The target is a bacterial DUF4160 domain-containing protein.

Target sequence: MPAITRFRGLNIGIYTADHRPAHVHVEGAGLLIVFYLNCWTGPVAIRESYGANSKTEKQVANFLNENLQLLCTAWENFHGDPT

Starting nanobody, numbered sequentially along the chain: EVQLLESGGGLVQAGDSLRLSCAASGRTSSIKSVGWFRQAPGKEREFVAAIWFSGDRTYYADSVKGRFTISRDNAKNTVYLQMNSLKPEDTAIYYCAAFSASYNIDIGYISINIYWGQGTQVTVSS

Backbone model:
Amino acid sequence: MPAITRFRGLNIGIYTADHRPAHVHVEGAGLLIVFYLNCWTGPVAIRESYGANSKTEKQVANFLNENLQLLCTAWENFHGDPT
Amino acid sequence: EVQLLESGGGLVQAGDSLRLSCAASGRTSSIKSVGWFRQAPGKEREFVAAIWFSGDRTYYADSVKGRFTISRDNAKNTVYLQMNSLKPEDTAIYYCAAFSASYNIDIGYISINIYWGQGTQVTVSS
């Protein structure tokens, strides 16, 4: 079962097969969004978006940007250089 | 679930030091790192420092390098931010955040959770 982030019931994660540049997958509630993190300064940018309206995309992007540096350190510790 | 409690904030004068604590409780075994963020009035929240528990790797914002030190006490589930040479510009609410990860080996997926504390006020008067 996917781990739960506290943002709107959406899952945020990284696949072990992912490659740089650093990105995260946001999934759930009939949507899938992939964000480039643009480490270390951001802002995040959408790579792919399915099933989400622009309000949801902005809300998720704001959440990711608020946590950007932690997410970038996570990528670095899982995959190495995020850039 | 993880709960975080910040402490150690207060009112100090420029040049003083403070030590902030972030105590974690609940299901803490999945926490991989803790970071500190701060938010001054009218500004967006900004990153301060983080520590990854594997190898105690540390990260600092340029604005605090050389003045702030993040560390942890393995026995207490507590992360510290030692803040030296404080400036009025360091005035903010300081938040700790815990990064939690769980690994689904069947699909090669690392699920991410982030938990935030409620914050502690640091005020540095000139």

All structures and binding effects here are computed estimates, and none has been tested experimentally.

What follows from p.Asn104Arg/p.Gly108Ala in the nanobody's CDR3? Asn104 has no steady contact, while Gly108 hydrogen-bonds through its backbone to target Thr16.

Result: The design ranks lower and cannot be placed reliably on the target. Alanine may restrict a backbone shape that glycine allows, but the arginine could equally be responsible.

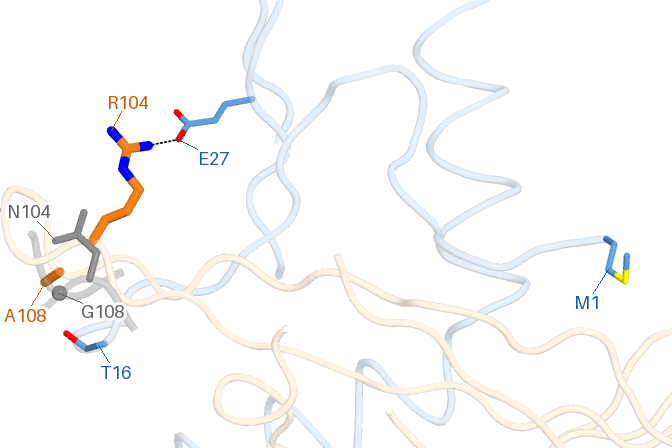
p.Asn104Arg/p.Gly108Ala with target Met1, Thr16 and Glu27; old side chains are gray, new ones orange and target residues blue. In every panel, a dashed line is a polar contact in that particular model; only those that persist from model to model count as bonds in the text.

How does p.Tyr59His/p.Ile110Trp fare? Tyr59 in CDR2 touches target Trp40 and Thr73 and hydrogen-bonds to Glu76 and Asn77. Ile110 in CDR3 pairs backbones with target Ile14 and contacts Ile14, Thr16 and Phe78.

Result: The calculation strongly disfavors it, and its position on the target is uncertain. Tryptophan may be too large for the space isoleucine fills.

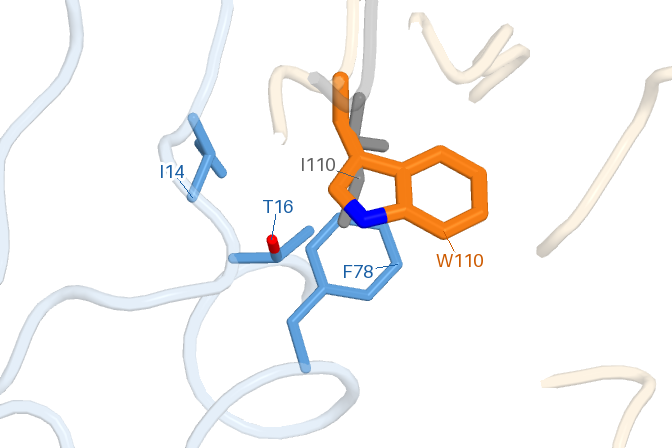
p.Ile110Trp beside target Ile14, Thr16 and Phe78.

What about p.Tyr59Gln/p.Ile107Pro/p.Ile110Ser/p.Ile114Lys? Besides the same two sites, this alters CDR3's Ile107, which grazes target Tyr15, and Ile114, which rests on target Asn67 and Leu71.

Result: It ranks far lower, with no dependable binding arrangement. Replacing three isoleucines probably removes too much nonpolar surface.

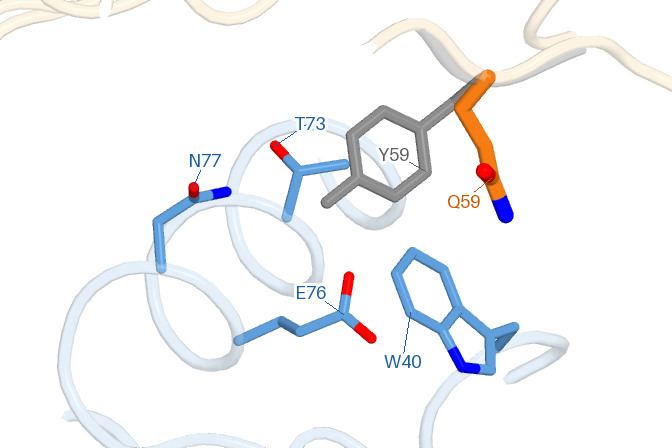
p.Tyr59Gln, overlaid on the parent's pose, with target Trp40, Thr73, Glu76 and Asn77.

What does p.Ile110Ala do alone, shortening the side chain that meets target Ile14, Thr16 and Phe78?

Result: It is predicted to be severely damaging, and the model finds no convincing placement. Alanine can still make backbone hydrogen bonds, so isoleucine's hydrophobic bulk is probably what matters.

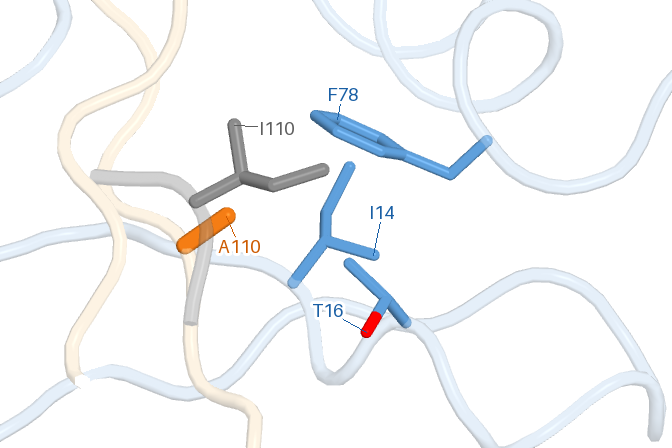
p.Ile110Ala with target Ile14, Thr16 and Phe78.

And p.Trp52Gln? This CDR2 tryptophan lies across Thr73, Ala74, Asn77 and Phe78 on a target helix.

Result: The design ranks far higher and becomes the parent sequence. Gln52 touches target Asn77 and hydrogen-bonds to its backbone. Nanobody Ser33 gains a hydrogen bond to target Thr73, Arg45 a salt bridge to target Glu66, and Ala101 contact with target Phe78. Removing the bulky ring may let the surrounding loops settle closer.

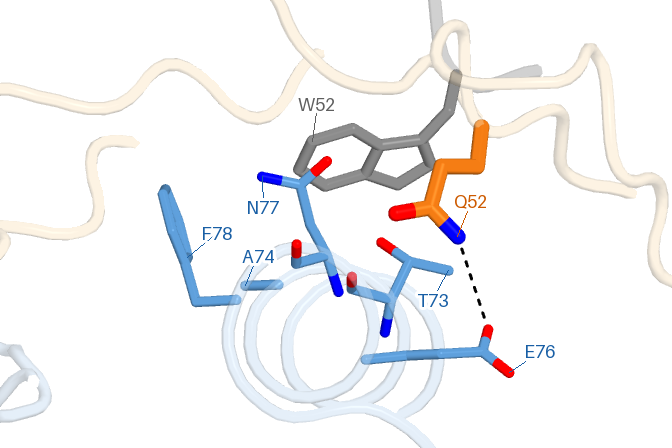
p.Trp52Gln with target Thr73, Ala74, Glu76, Asn77 and Phe78.

Where does p.Gln52Trp/p.Phe99Tyr/p.Tyr103Arg/p.Asn113Asp lead? Gln52 bonds to target Asn77. In CDR3, Phe99 touches target Ala74 and Phe78, Tyr103 touches Phe78, and Asn113 skims Ala3.

Result: It is predicted to destabilize the complex greatly. Trp52 and Tyr99 hydrogen-bond to target Asn77 and Asp113 forms a salt bridge with target Arg6, but the bonds from nanobody Ser33 and Arg45 disappear. The returning tryptophan plausibly undoes the closer fit.

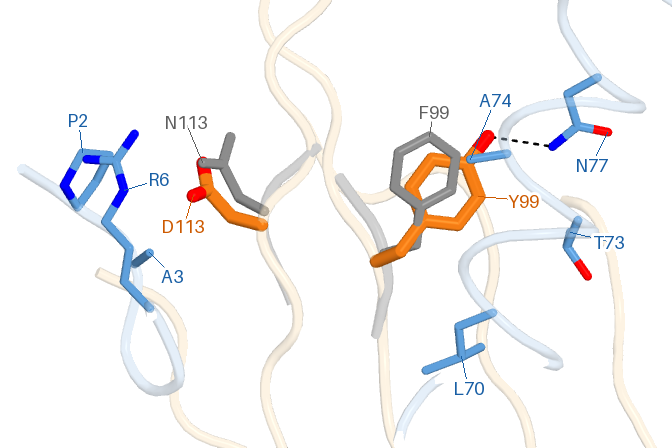
p.Phe99Tyr/p.Asn113Asp near target Arg6, Thr73, Ala74 and Asn77.

How do two valines, p.Gln52Val/p.Phe99Val, compare with the glutamine on target Asn77 and the phenylalanine on target Ala74 and Phe78?

Result: The calculation favors this pair, and both are carried forward. Val52 contacts target Thr73 and Asn77, and Val99 target Leu70 and Ala74. Nanobody Lys32 and Ser54 also reach target Asn77, although the Arg45 salt bridge goes. Compact side chains seem to suit this helix face.

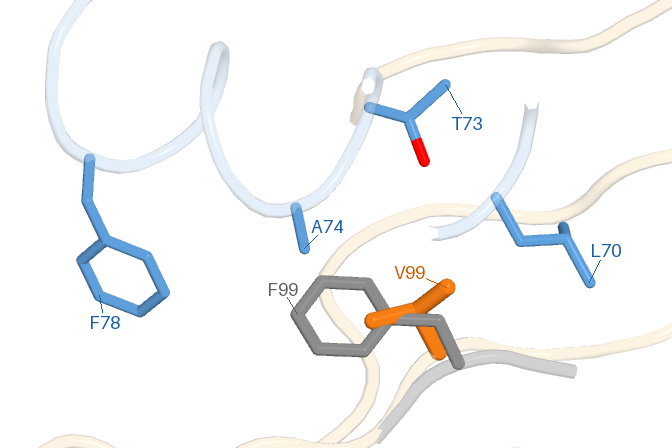
p.Phe99Val with target Leu70, Thr73, Ala74 and Phe78.

What comes of p.Ser54His/p.Tyr59Val/p.Ala101Leu/p.Ile107Asp? In CDR2, Ser54 touches target Asn77, while Tyr59 touches target Trp40 and bonds to Glu76. In CDR3, Ala101 meets target Phe78 and Ile107 brushes Tyr15.

Result: The set is predicted to be advantageous, giving a new parent sequence. His54 and Leu101 lie against target Asn77, Val59 keeps only Trp40, and Asp107 stays peripheral. Nanobody Ile112 gains contact with target Ile12 and Leu71. Tyrosine's hydrogen bond appears dispensable here, but no single substitution can be credited.

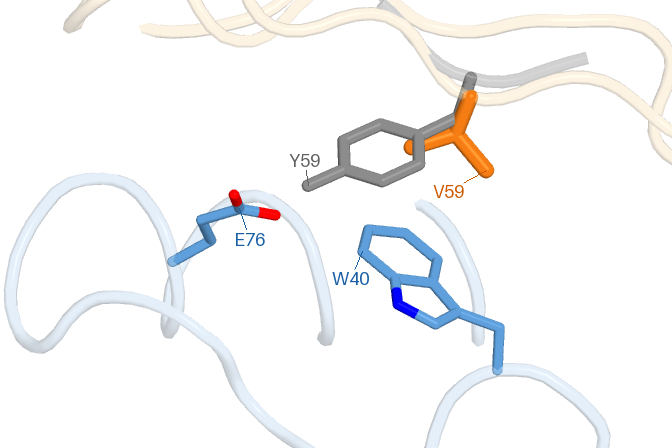
p.Tyr59Val with target Trp40 and Glu76.

What happens with p.Val52Arg/p.Arg57Tyr/p.Ala97Trp/p.Tyr109Val? Val52 sits on target Thr73, Glu76 and Asn77, and CDR2's Arg57 forms a salt bridge with Glu76. In CDR3, Ala97 touches target Leu70, while Tyr109 covers target Asn11, Gly13, Tyr15 and Glu27 and bonds to the Gly13 backbone.

Result: The design ranks much lower, with no trustworthy docked structure. Crowding at the helix, the removed charge and the missing ring could all contribute.

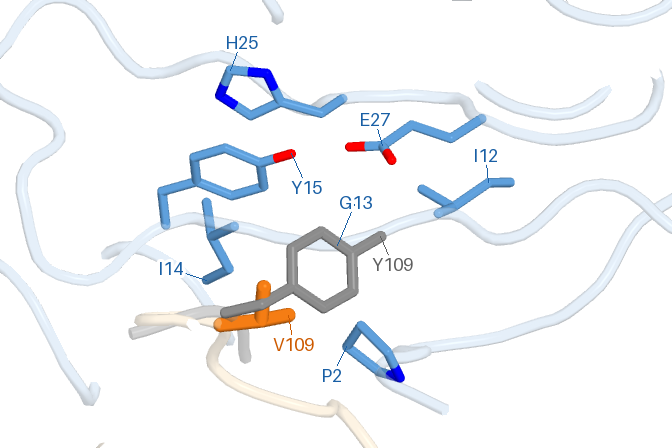
p.Tyr109Val near target Gly13, Tyr15 and Glu27.

Does p.Ile114Leu matter? In the parent sequence, Ile114 pairs backbones with target Thr5 and touches Asn67 and Leu70.

Result: It is predicted to be tolerated, without a gain, so isoleucine stays. Leucine reproduces these contacts, suggesting that either branching pattern fits.

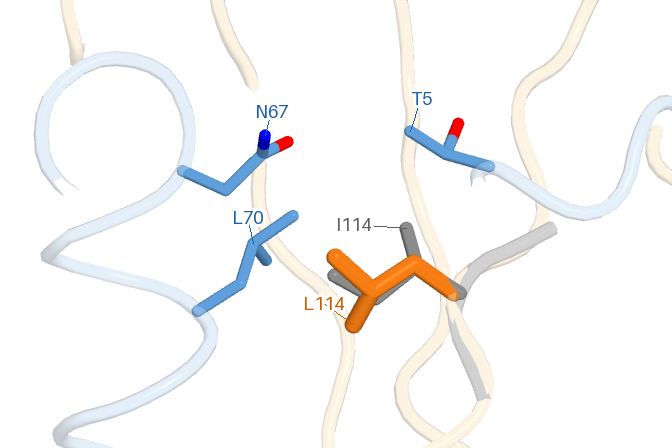
p.Ile114Leu with target Thr5, Asn67 and Leu70.

What of p.Ser33His/p.Val59Tyr/p.Gly108Gln/p.Tyr109Ile? Ser33 in CDR1 bonds to target Thr73, Val59 touches target Trp40, Gly108 pairs with target Thr16, and Tyr109 spreads over the strand around target Gly13.

Result: The combination is strongly disfavored by the calculation. Tyr59 regains its bond to target Glu76 and Gln108 keeps the backbone pairing, but Ile109 covers only target Gly13 and Tyr15. His33 bonds to the target Leu70 backbone, while nanobody Lys32, Val52 and His54 lose helix contacts, perhaps displaced by the larger histidine.

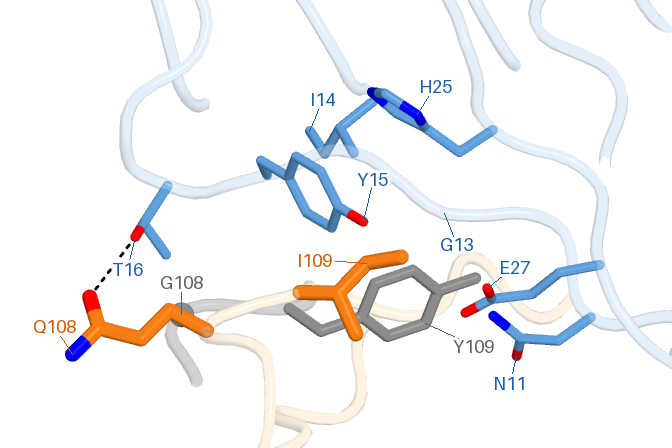
p.Gly108Gln/p.Tyr109Ile near target Asn11, Gly13, Tyr15, Thr16 and Glu27.

How does the complex respond to p.Gly35Thr/p.Val52Pro? Gly35 in CDR1 just reaches target Leu70, and Val52 contacts target Thr73, Glu76 and Asn77.

Result: This design ranks lower. Thr35 meets target Leu70, but Pro52 only grazes the helix. The loss of valine's packing or an added side chain at 35 may be responsible.

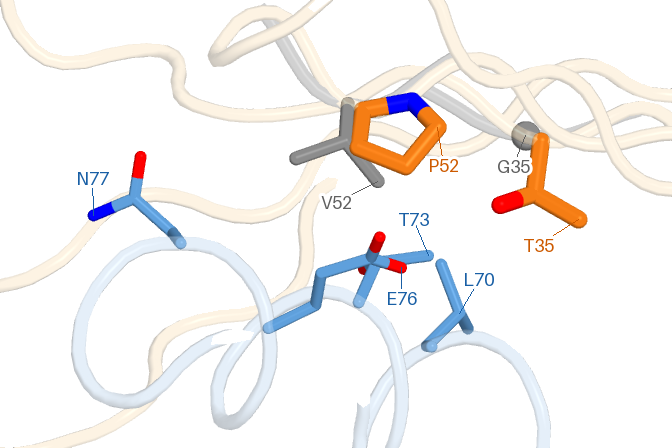
p.Gly35Thr/p.Val52Pro with target Leu70, Thr73, Glu76 and Asn77.

What is the effect of p.Tyr103Phe, at a ring that now rests on target Thr16?

Result: The ranking is essentially unchanged, and tyrosine is retained. Phenylalanine makes the same contact, so the hydroxyl probably adds little.

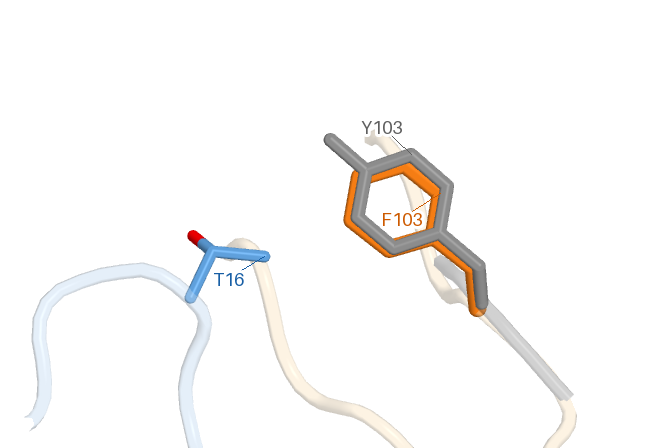
p.Tyr103Phe beside target Thr16.

What does p.Gly35Tyr/p.Ile110Val bring? Gly35 skims target Leu70, and Ile110 contacts target Ile14, Thr16 and Phe78.

Result: The pair is predicted to be very damaging. Val110 keeps the backbone pairing, but its packing shrinks to target Phe78. Tyr35 bonds to target Thr73, which loses its contacts with nanobody Ser33 and Val52. One site may be underfilled and the other overfilled.

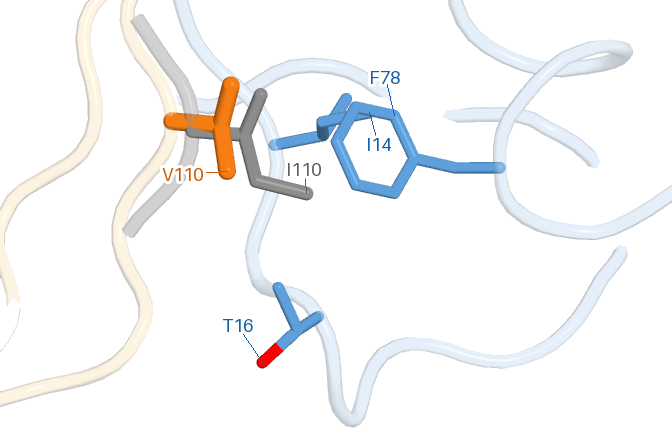
p.Ile110Val with target Ile14, Thr16 and Phe78.

And p.Gly35Glu/p.Ile112Leu? Gly35 lies near target Leu70. Ile112 in CDR3 pairs backbones with target Ile12 and sits among Ile12, Gly13, Leu71 and Ala74, between strand and helix.

Result: The calculation disfavors it. Leu112 trades target Leu71 for Ile14. Glu35 bonds to target Thr73, and nanobody Ser33 and Val52 again lose that residue. This repetition suggests that a long side chain at 35 disrupts its neighbors.

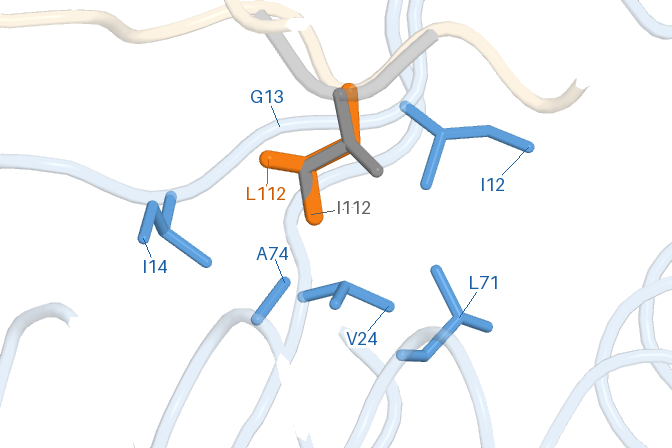
p.Ile112Leu near target Ile12, Gly13, Ile14, Leu71 and Ala74.

How does p.His54Tyr/p.Asp107Leu/p.Ile112Thr/p.Tyr115Trp compare? His54 touches target Asn77, Asp107 grazes target Tyr15, Ile112 sits between strand and helix, and CDR3's Tyr115 rests on target Ile4.

Result: It ranks far below the parent sequence. Leu107 and Trp115 make much the same contacts as before, while Tyr54 draws back from target Asn77. Thr112 hydrogen-bonds to the target Ile12 backbone but loses isoleucine's packing, a likely cost in this nonpolar site.

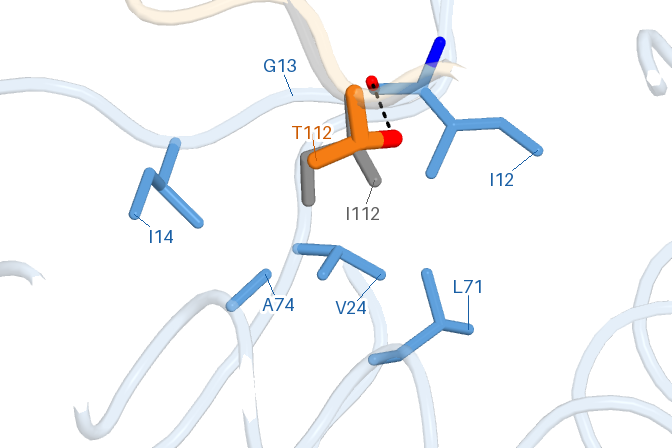
p.Ile112Thr near target Ile12, Gly13, Leu71 and Ala74.

What changes with p.Tyr109Phe? The tyrosine covers target Asn11, Gly13, Tyr15 and Glu27 and bonds to the Gly13 backbone.

Result: It is predicted to be tolerated, ranking about level, and is not adopted. Phe109 loses the hydrogen bond and target Glu27 but keeps the other contacts. The flat ring, lying over a glycine, probably matters more than the hydroxyl.

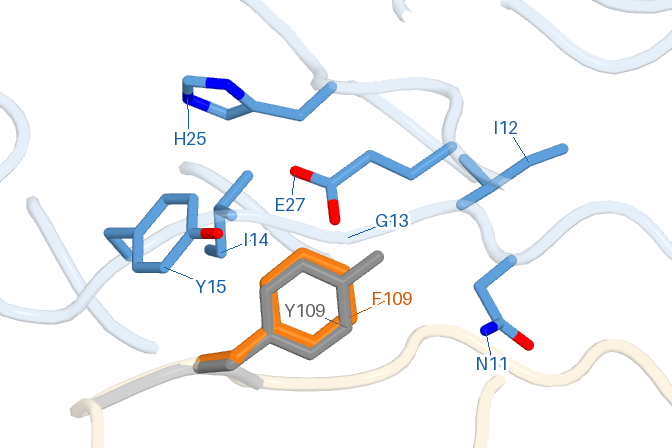
p.Tyr109Phe near target Asn11, Gly13, Tyr15 and Glu27.

What does p.Ser33Asn do, where serine hydrogen-bonds to target Thr73?

Result: It is predicted to destabilize the complex. Asn33 touches the threonine without bonding, and nanobody His54 and Ala97 lose their helix contacts. Serine's short reach seems better matched to this gap.

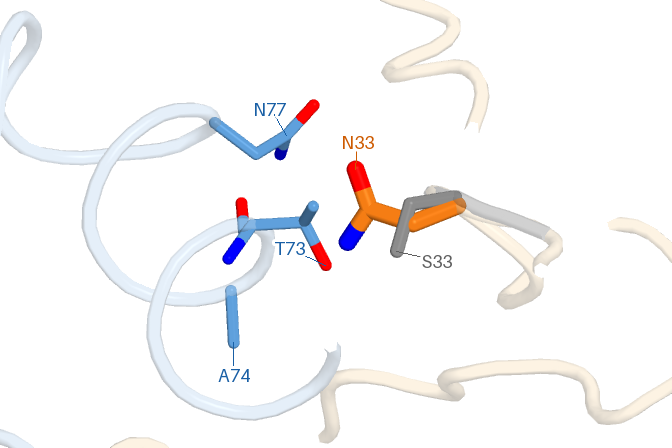
p.Ser33Asn with target Thr73, Ala74 and Asn77.

How does p.Tyr109Phe/p.Ser111Thr/p.Ile112His/p.Tyr115Phe fare? Tyr109 covers the target strand, Ser111 in CDR3 skims target Ile12 and Gly13, Ile112 reaches target Leu71 and Ala74, and Tyr115 touches target Ile4.

Result: The design ranks far lower, although its contacts largely persist and do not explain the drop. Phe109 is tolerated alone, and placing polar His112 among hydrophobic residues is one possible cause.

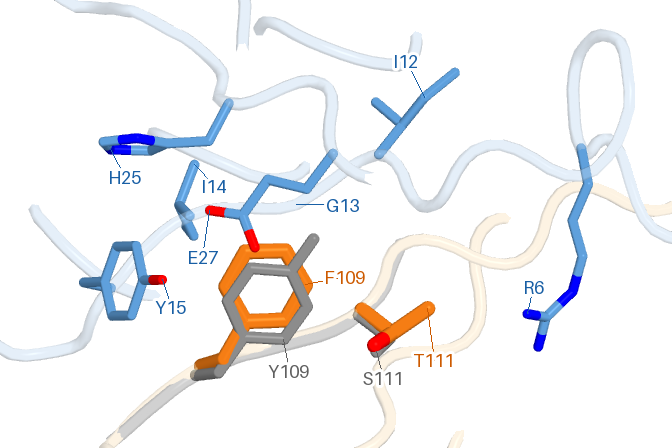
p.Tyr109Phe/p.Ser111Thr near target Ile12, Gly13, Tyr15 and Glu27.

The best design carries p.Trp52Val/p.Ser54His/p.Tyr59Val/p.Phe99Val/p.Ala101Leu/p.Ile107Asp. It ranks far above the start, with a confidently modeled interface.

Its sequence: EVQLLESGGGLVQAGDSLRLSCAASGRTSSIKSVGWFRQAPGKEREFVAAIVFHGDRTVYADSVKGRFTISRDNAKNTVYLQMNSLKPEDTAIYYCAAVSLSYNIDDGYISINIYWGQGTQVTVSS

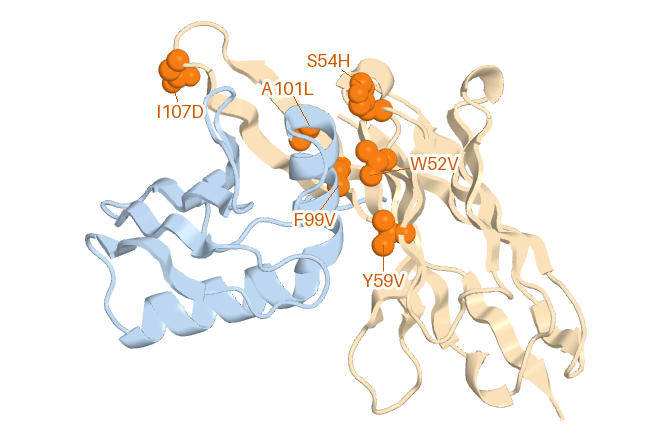
The whole final complex, with the target pale blue, the nanobody pale orange and side chains that differ from the start as orange spheres.

The predictions favor a CDR3 that runs alongside the target's strand, with nanobody positions 108, 110, 112 and 114 pairing backbones with target Thr16, Ile14, Ile12 and Thr5. Isoleucine at 110 has the clearest support. Isoleucine also appears preferable at 112, position 114 accepts isoleucine or leucine, and 109 accepts tyrosine or phenylalanine.

Against the target helix from Leu70 to Phe78, the calculations favor compact nanobody side chains: serine at 33 to bond with target Thr73, glycine at 35, and valines at 52 and 99. Nanobody Arg57 supplies a salt bridge to target Glu76, though its value is never tested alone.

The predictions argue against tryptophan at 52, a larger residue at 33 and a shortened one at 110. With less certainty, since these changes come only in combinations, they also disfavor side chains at 35, polar residues at 112 and loss of the ring at 109. An added hydrogen bond or salt bridge is no assurance of better predicted binding when the surrounding fit suffers.